The target is a winged helix-turn-helix transcriptional regulator from a Patescibacteria bacterium, or possibly one domain of it: MSKNTPKKIVEKVSAVLRNRNTYHLGLVQAKAYRMLKQQTTEALIHLDISTIEWAFLGLLYERPKAVRASVVAEDLGVEAPFVTLIIKKLKKRSLIELKEDAHDSRVKLLCLTSKGKQFVQSTEIHVREVMRPLVQGIDLSDLATYIAVLEQIIQNVQKRAVLDEK

The starting binder is a nanobody (VHH): QVQLQESGGGLVQPGGSLRLSCAASGSISSASYRGWYRQVPGKERELVATILKKGKTGFADSARGRFTISRGNAKNTVYLQMNNLKPEDTAVYYCWSMNLRSDDDGTWGQGTQVTVSS

In silico complex, binder last:
Amino acid sequence: MSKNTPKKIVEKVSAVLRNRNTYHLGLVQAKAYRMLKQQTTEALIHLDISTIEWAFLGLLYERPKAVRASVVAEDLGVEAPFVTLIIKKLKKRSLIELKEDAHDSRVKLLCLTSKGKQFVQSTEIHVREVMRPLVQGIDLSDLATYIAVLEQIIQNVQKRAVLDEK
Amino acid sequence: QVQLQESGGGLVQPGGSLRLSCAASGSISSASYRGWYRQVPGKERELVATILKKGKTGFADSARGRFTISRGNAKNTVYLQMNNLKPEDTAVYYCWSMNLRSDDDGTWGQGTQVTVSS
């Protein structure tokens, strides 16, 4: 398994990329994204849950404590009104609930219900079965590097947005 | 309200097979998921297998390839066929269902003991 840092991986990829048009690299990324999204949508179609609603539930599942809607909006990269619509739908299906902040009862926090946790657990198994052949032949270390690169890109974009506000 | 009743547990030797049944009473036809969890003393319940309303199945890694899950034709019964059983499969197995269109939490059966030992 590779123990290379993200910086070393970028150096290797940069050497390859020097001979490629950025247009072509953007097309591969966009196509992979659209194809993976389509596969996840098909896995979820019979459950009446969109891919972003699935991501919403997953974010709550990974967090040990209830969280503010603004935190979820930031993590999903979406606007607050859209999160409000998701909350309404998921609450109506009894998958999430609101809890009061321990220090300020006027603050409402989101968490999964018991049903919501079971839903995430059971649905993850079905999504995994769809995804399993799509990652066939890819080492776990390469998948980990892929995720780390995406996270670094997100951070770089966020840093530019802060600097550009001035 | 839906009630679930498991049967088919018991003692079996390593490498053996068991078939668990989960009969439902009440209105189960709207359930989005039916399935099986198991619990080893001192641990949390863990998902073993699920079947969607439309018949798609899913399995935890520990069960994949050894277990199958199916639904009876006209009956509200779900089966878990467990083959090539290992001592690690020893647990209380719980039948489970969930209806995404209702306010109810998921529904559990009473549990059936499966023991795999020589």

Both chains are numbered sequentially, without an antibody numbering scheme. The site is mostly helical, comprising target residues 45 to 48, 92 to 94 and a stretch from Lys115 to Arg132. The binder meets it with all three CDR loops and part of its framework. All structures and binding outcomes here are computed, not measured in a laboratory.

## Variant 1

Mutating Tyr33 to Phe in CDR1 and Leu100 to Val in CDR3 makes predicted binding stronger. Phe33 lacks the hydroxyl that hydrogen-bonded to target Thr123 and loses contact with His126, but still packs against the target's Leu47, Phe119, Ser122 and Thr123. Val100 stays against target Leu47 and Phe119, exchanging Arg93 for Leu95. Binder Asp61 loses its salt bridge to target Arg132. Compact nonpolar groups may suit this hydrophobic patch, though neither mutation can be credited alone. Both are carried forward.

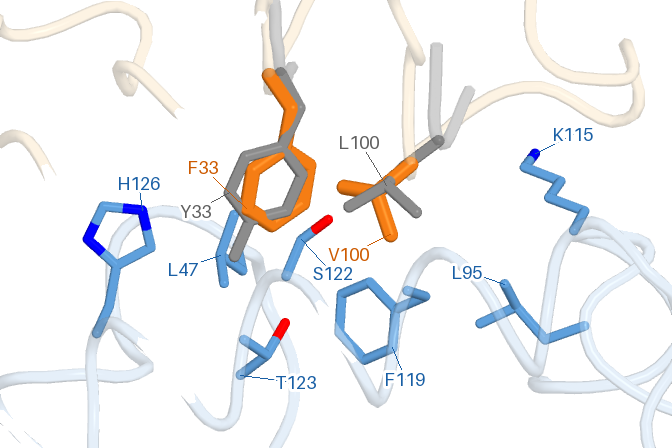
Tyr33 to Phe and Leu100 to Val near target Leu47, Phe119 and Thr123, with old side chains gray, new ones orange and target residues blue. Here and below, any dashes link polar atoms that lie close in one sampled model; a bond that most other predictions lack is treated as absent in the text.

## Variant 2

The Gly58 to Ser variant, altered in CDR2, is predicted to be about as able to bind as the best design so far. Serine packs against target Ile125 and His126, which glycine only grazes, but binder Thr50 loses its hydrogen bond to His126. The effects may cancel, and Gly58 stays.

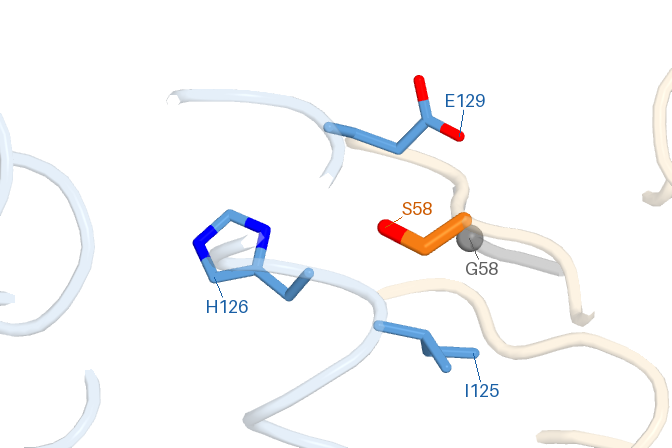
Gly58 to Ser beside target Ile125, His126 and Glu129.

## Variant 3

Grafting Trp96 to Phe and Asp103 to Gly into CDR3 leaves the modelled grip essentially unchanged. Phe96 gives up tryptophan's hydrogen bond to target Gln118 and most of its packing, a loss the outcome does not reflect. Gly103 keeps the hydrogen bond to target Ser94, which uses the binder's backbone and needs no side chain. Neither mutation is kept.

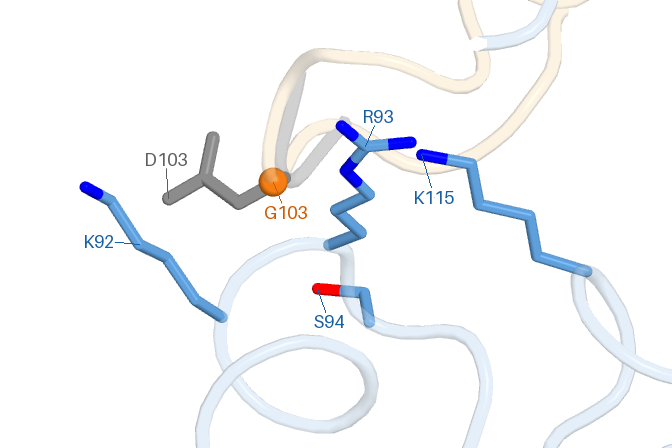
Asp103 to Gly near target Arg93 and Ser94.

## Variant 4

Against the best design so far, the variant with Phe33 to Trp and, in CDR2, Phe59 to Met ranks far lower for predicted binding. The larger ring at 33 loses contact with target Thr123, while Met59, like the phenylalanine before it, only brushes the target. Tryptophan may fit poorly, but its effect is not isolated. The pair is discarded, even though the salt bridge from binder Asp61 to target Arg132 returns.

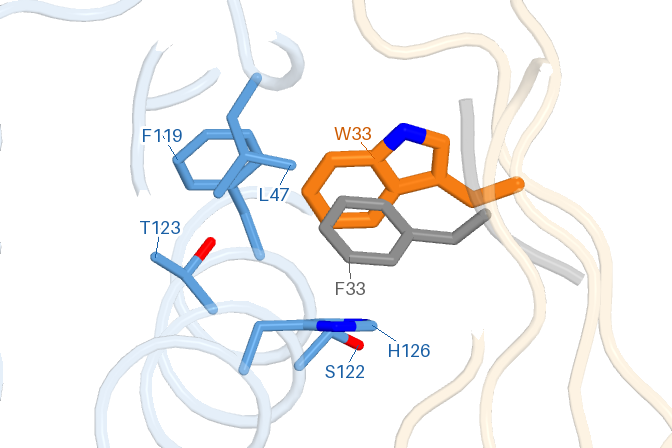
Phe33 to Trp among target Leu47, Phe119, Ser122 and Thr123.

## Variant 5

Carrying Asp103 to Trp, the binder is expected to bind worse. The backbone bond to target Ser94 survives, and the ring adds packing against Lys92, so the contacts do not explain the decline. Bulk may be awkward in this part of CDR3. Asp103 remains.

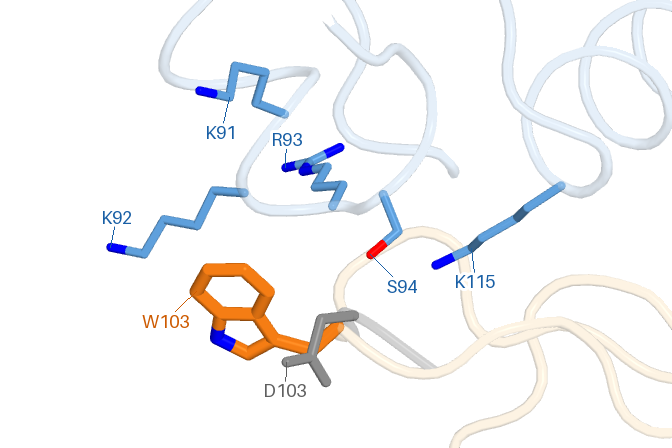
Asp103 to Trp near target Lys92 and Ser94.

## Variant 6

Gly58 to Ala strengthens predicted binding. The new methyl group packs against target Ile125 and His126, although binder Leu47 loses contact with target Ser122. Serine reached the same residues without benefit, which suggests that this space prefers a small group with no hydroxyl to satisfy. Ala58 joins the best design so far.

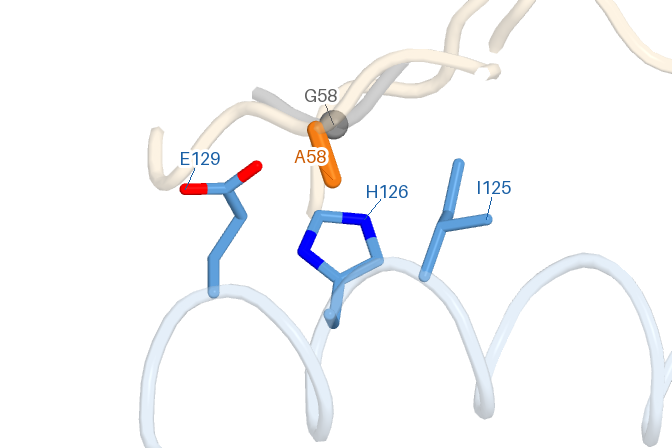
Gly58 to Ala beside target Ile125 and His126.

## Variant 7

Ser32 to Gly in CDR1 with Lys56 to Ser in CDR2 is predicted to leave the binder less able to bind. Both positions are peripheral: 32 loses a faint contact with target Leu47, and 56 one with target Val130. Binder Val100 also loses packing against target Leu95 while gaining a backbone bond to Arg93. A shift in the loops may be responsible. Neither mutation is retained.

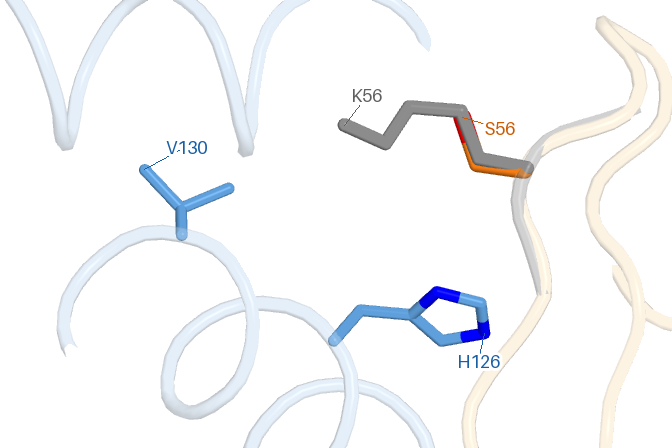
Lys56 to Ser near target His126 and Val130.

## Variant 8

Introducing Leu52 to Val in CDR2 and Asp104 to Asn in CDR3 leaves the computed grip much as it was. The shorter valine still packs against target His126, and Asn104 preserves the backbone bond to target Lys115, which needs no negative charge. The pair is not adopted.

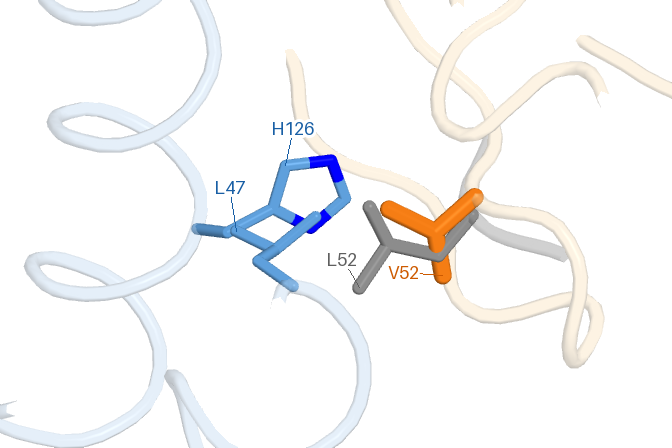
Leu52 to Val near target Leu47 and His126.

## Variant 9

The variant with Thr50 to Ser in CDR2 and Asp103 to Ser ranks higher for predicted binding. Threonine packed against target Ser122 and hydrogen-bonded to His126; serine hydrogen-bonds to both and packs against His126. Removing the methyl may let the hydroxyl settle between these polar partners. Binder Leu47 regains target Ser122, binder Val100 loses target Leu95, and Ser103 keeps the backbone bond to target Ser94. The gain belongs to the pair, and both are carried forward.

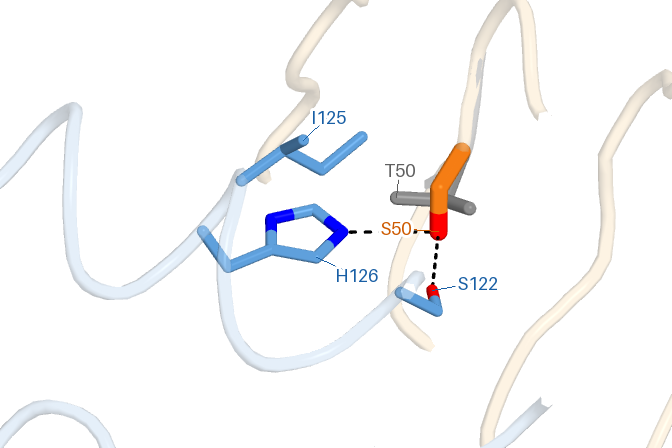
Thr50 to Ser beside target Ser122 and His126.

## Variant 10

With Ala58 to Asp, the binder is expected to bind far worse. Aspartate hydrogen-bonds to target His126, but leaves Ile125 and lies against the negatively charged Glu129. Charge repulsion and lost nonpolar packing plausibly disturb the wider interface, since binder Phe33 also loses contact with target Thr123 and His126. Ala58 stays.

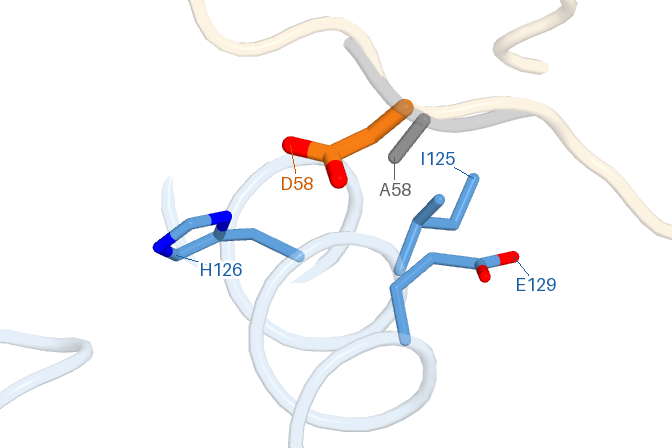
Ala58 to Asp beside target Ile125, His126 and Glu129.

## Variant 11

Met98 to Leu with Ser102 to Thr, both in CDR3, makes predicted binding little different. Leucine, similar in size and also hydrophobic, packs against target Lys115, Gln118 and Phe119 as methionine does. Thr102 retains the backbone bond to Lys115. Neither is kept.

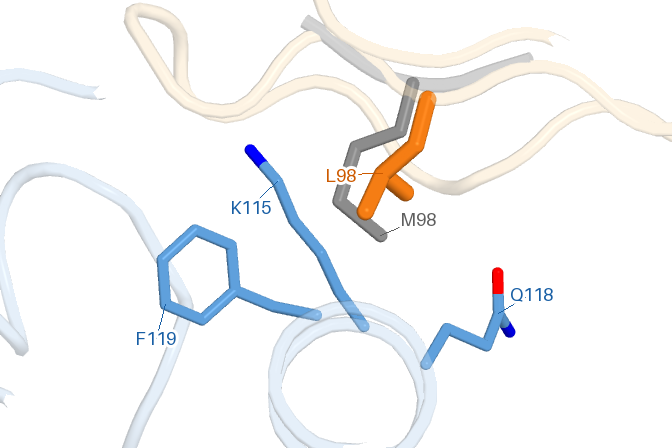
Met98 to Leu against target Lys115, Gln118 and Phe119.

## Variant 12

Met98 to Leu with Arg101 to His, also in CDR3, is predicted to leave the binder about as able to bind. Leu98 again preserves the packing. His101 still touches target Asp48 but forms no salt bridge, hinting that the charge pair contributes little. The best design so far stands.

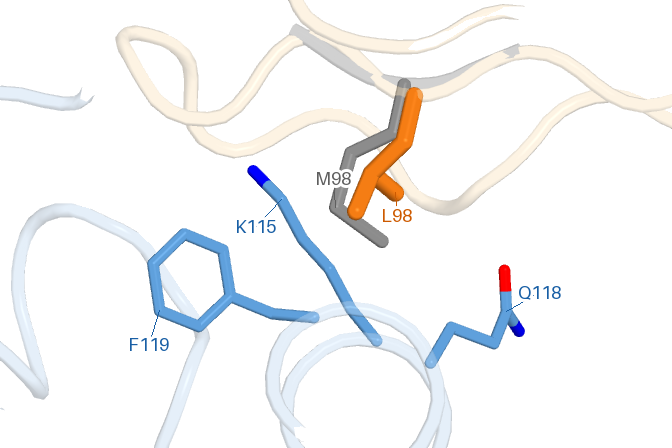
Met98 to Leu beside target Lys115, Gln118 and Phe119.

## Variant 13

Grafting on Ser50 to Tyr and Val100 to Ile greatly loosens the modelled grip. Tyr50 bonds to the backbone of target Ser122 but loses His126. Ile100 loses target Phe119 and gains a backbone bond to Arg93, while binder Phe33 pulls away from target Thr123 and His126. Either enlargement could be crowding the interface, and both are dropped.

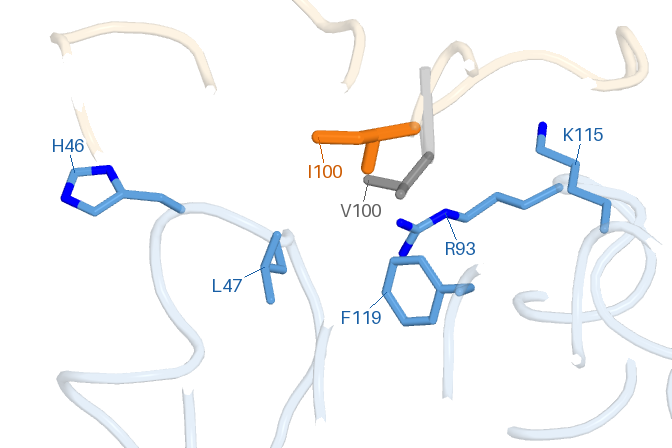
Val100 to Ile near target Leu47, Arg93 and Phe119.

## Variant 14

The variant with Ser29 to Ala in CDR1 and Arg101 to His ranks about equally for predicted binding. Position 29 has no lasting target contact in either form. His101 trades the salt bridge with target Asp48 for packing against target Leu47 and a hydrogen bond to the backbone of His46. Neither mutation is adopted.

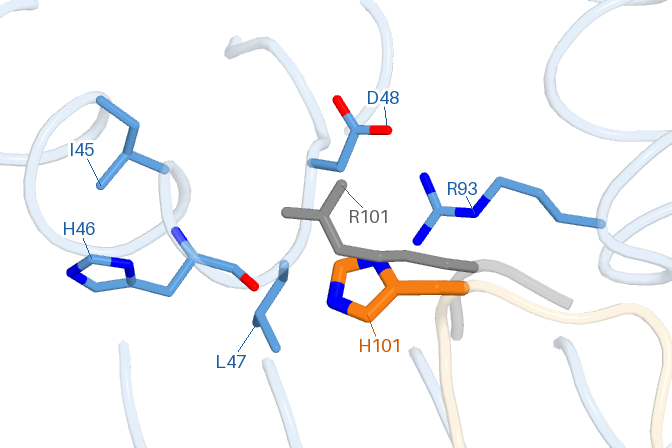
Arg101 to His near target His46, Leu47 and Asp48.

## Variant 15

Carrying Arg101 to His alone, the binder is expected to bind like the best design so far. Histidine leaves target Asp48 and rests against target Leu47. This isolated mutation supports the inference that the salt bridge is replaceable. Arg101 is retained.

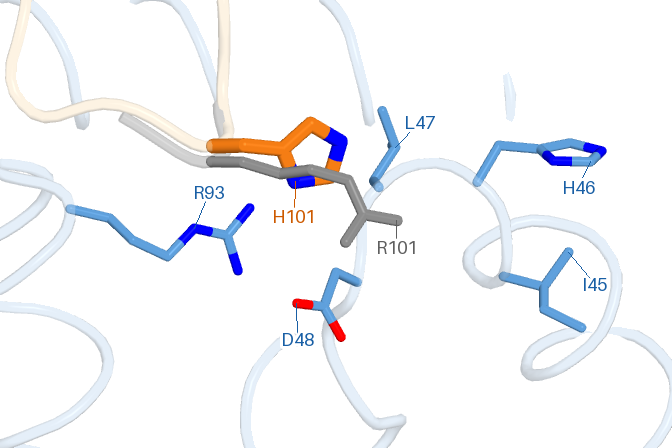
Arg101 to His beside target Leu47 and Asp48.

## The final design

The best design overall is variant 9, which carries Tyr33 to Phe, Thr50 to Ser, Gly58 to Ala, Leu100 to Val and Asp103 to Ser. It is predicted to bind far better than the start, with a confidently modelled interface.

Its sequence is: QVQLQESGGGLVQPGGSLRLSCAASGSISSASFRGWYRQVPGKERELVASILKKGKTAFADSARGRFTISRGNAKNTVYLQMNNLKPEDTAVYYCWSMNVRSSDDGTWGQGTQVTVSS

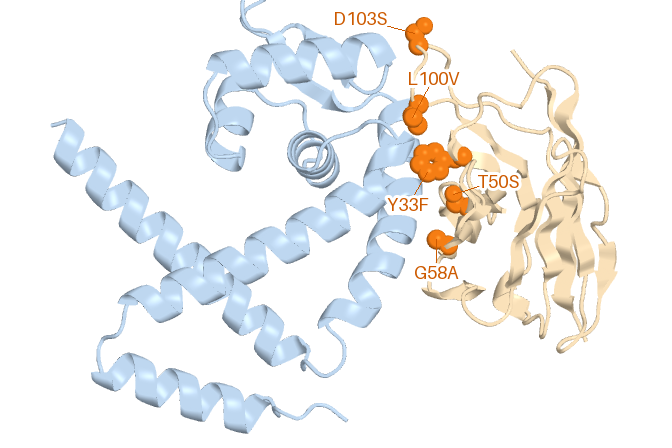
The final complex, with the target pale blue, the binder pale orange and side chains that differ from the start shown as orange spheres.

## What the target wants

The predictions favor moderately sized nonpolar side chains around target Leu47 and Phe119: Phe33, Val100, and Met or Leu at 98. Along the target helix from Ser122 to His126, they favor small ones: Ser50 for hydrogen bonds and Ala58 for packing. Of the improvements, only Ala58 is established on its own.

CDR3 holds target Lys115 and Ser94 through its backbone, and tolerates conservative changes at 102 and 104 and small residues at 103. Salt bridges are a poor guide: the one from binder Arg101 is replaceable, and the one from binder Asp61 to target Arg132 returns in all the variants that fare far worse.

The predictions argue against Asp at 58, beside target Glu129, and Trp at 103. Less certainly, because these were tried only in pairs, they also disfavor larger side chains at 33, 50 and 100.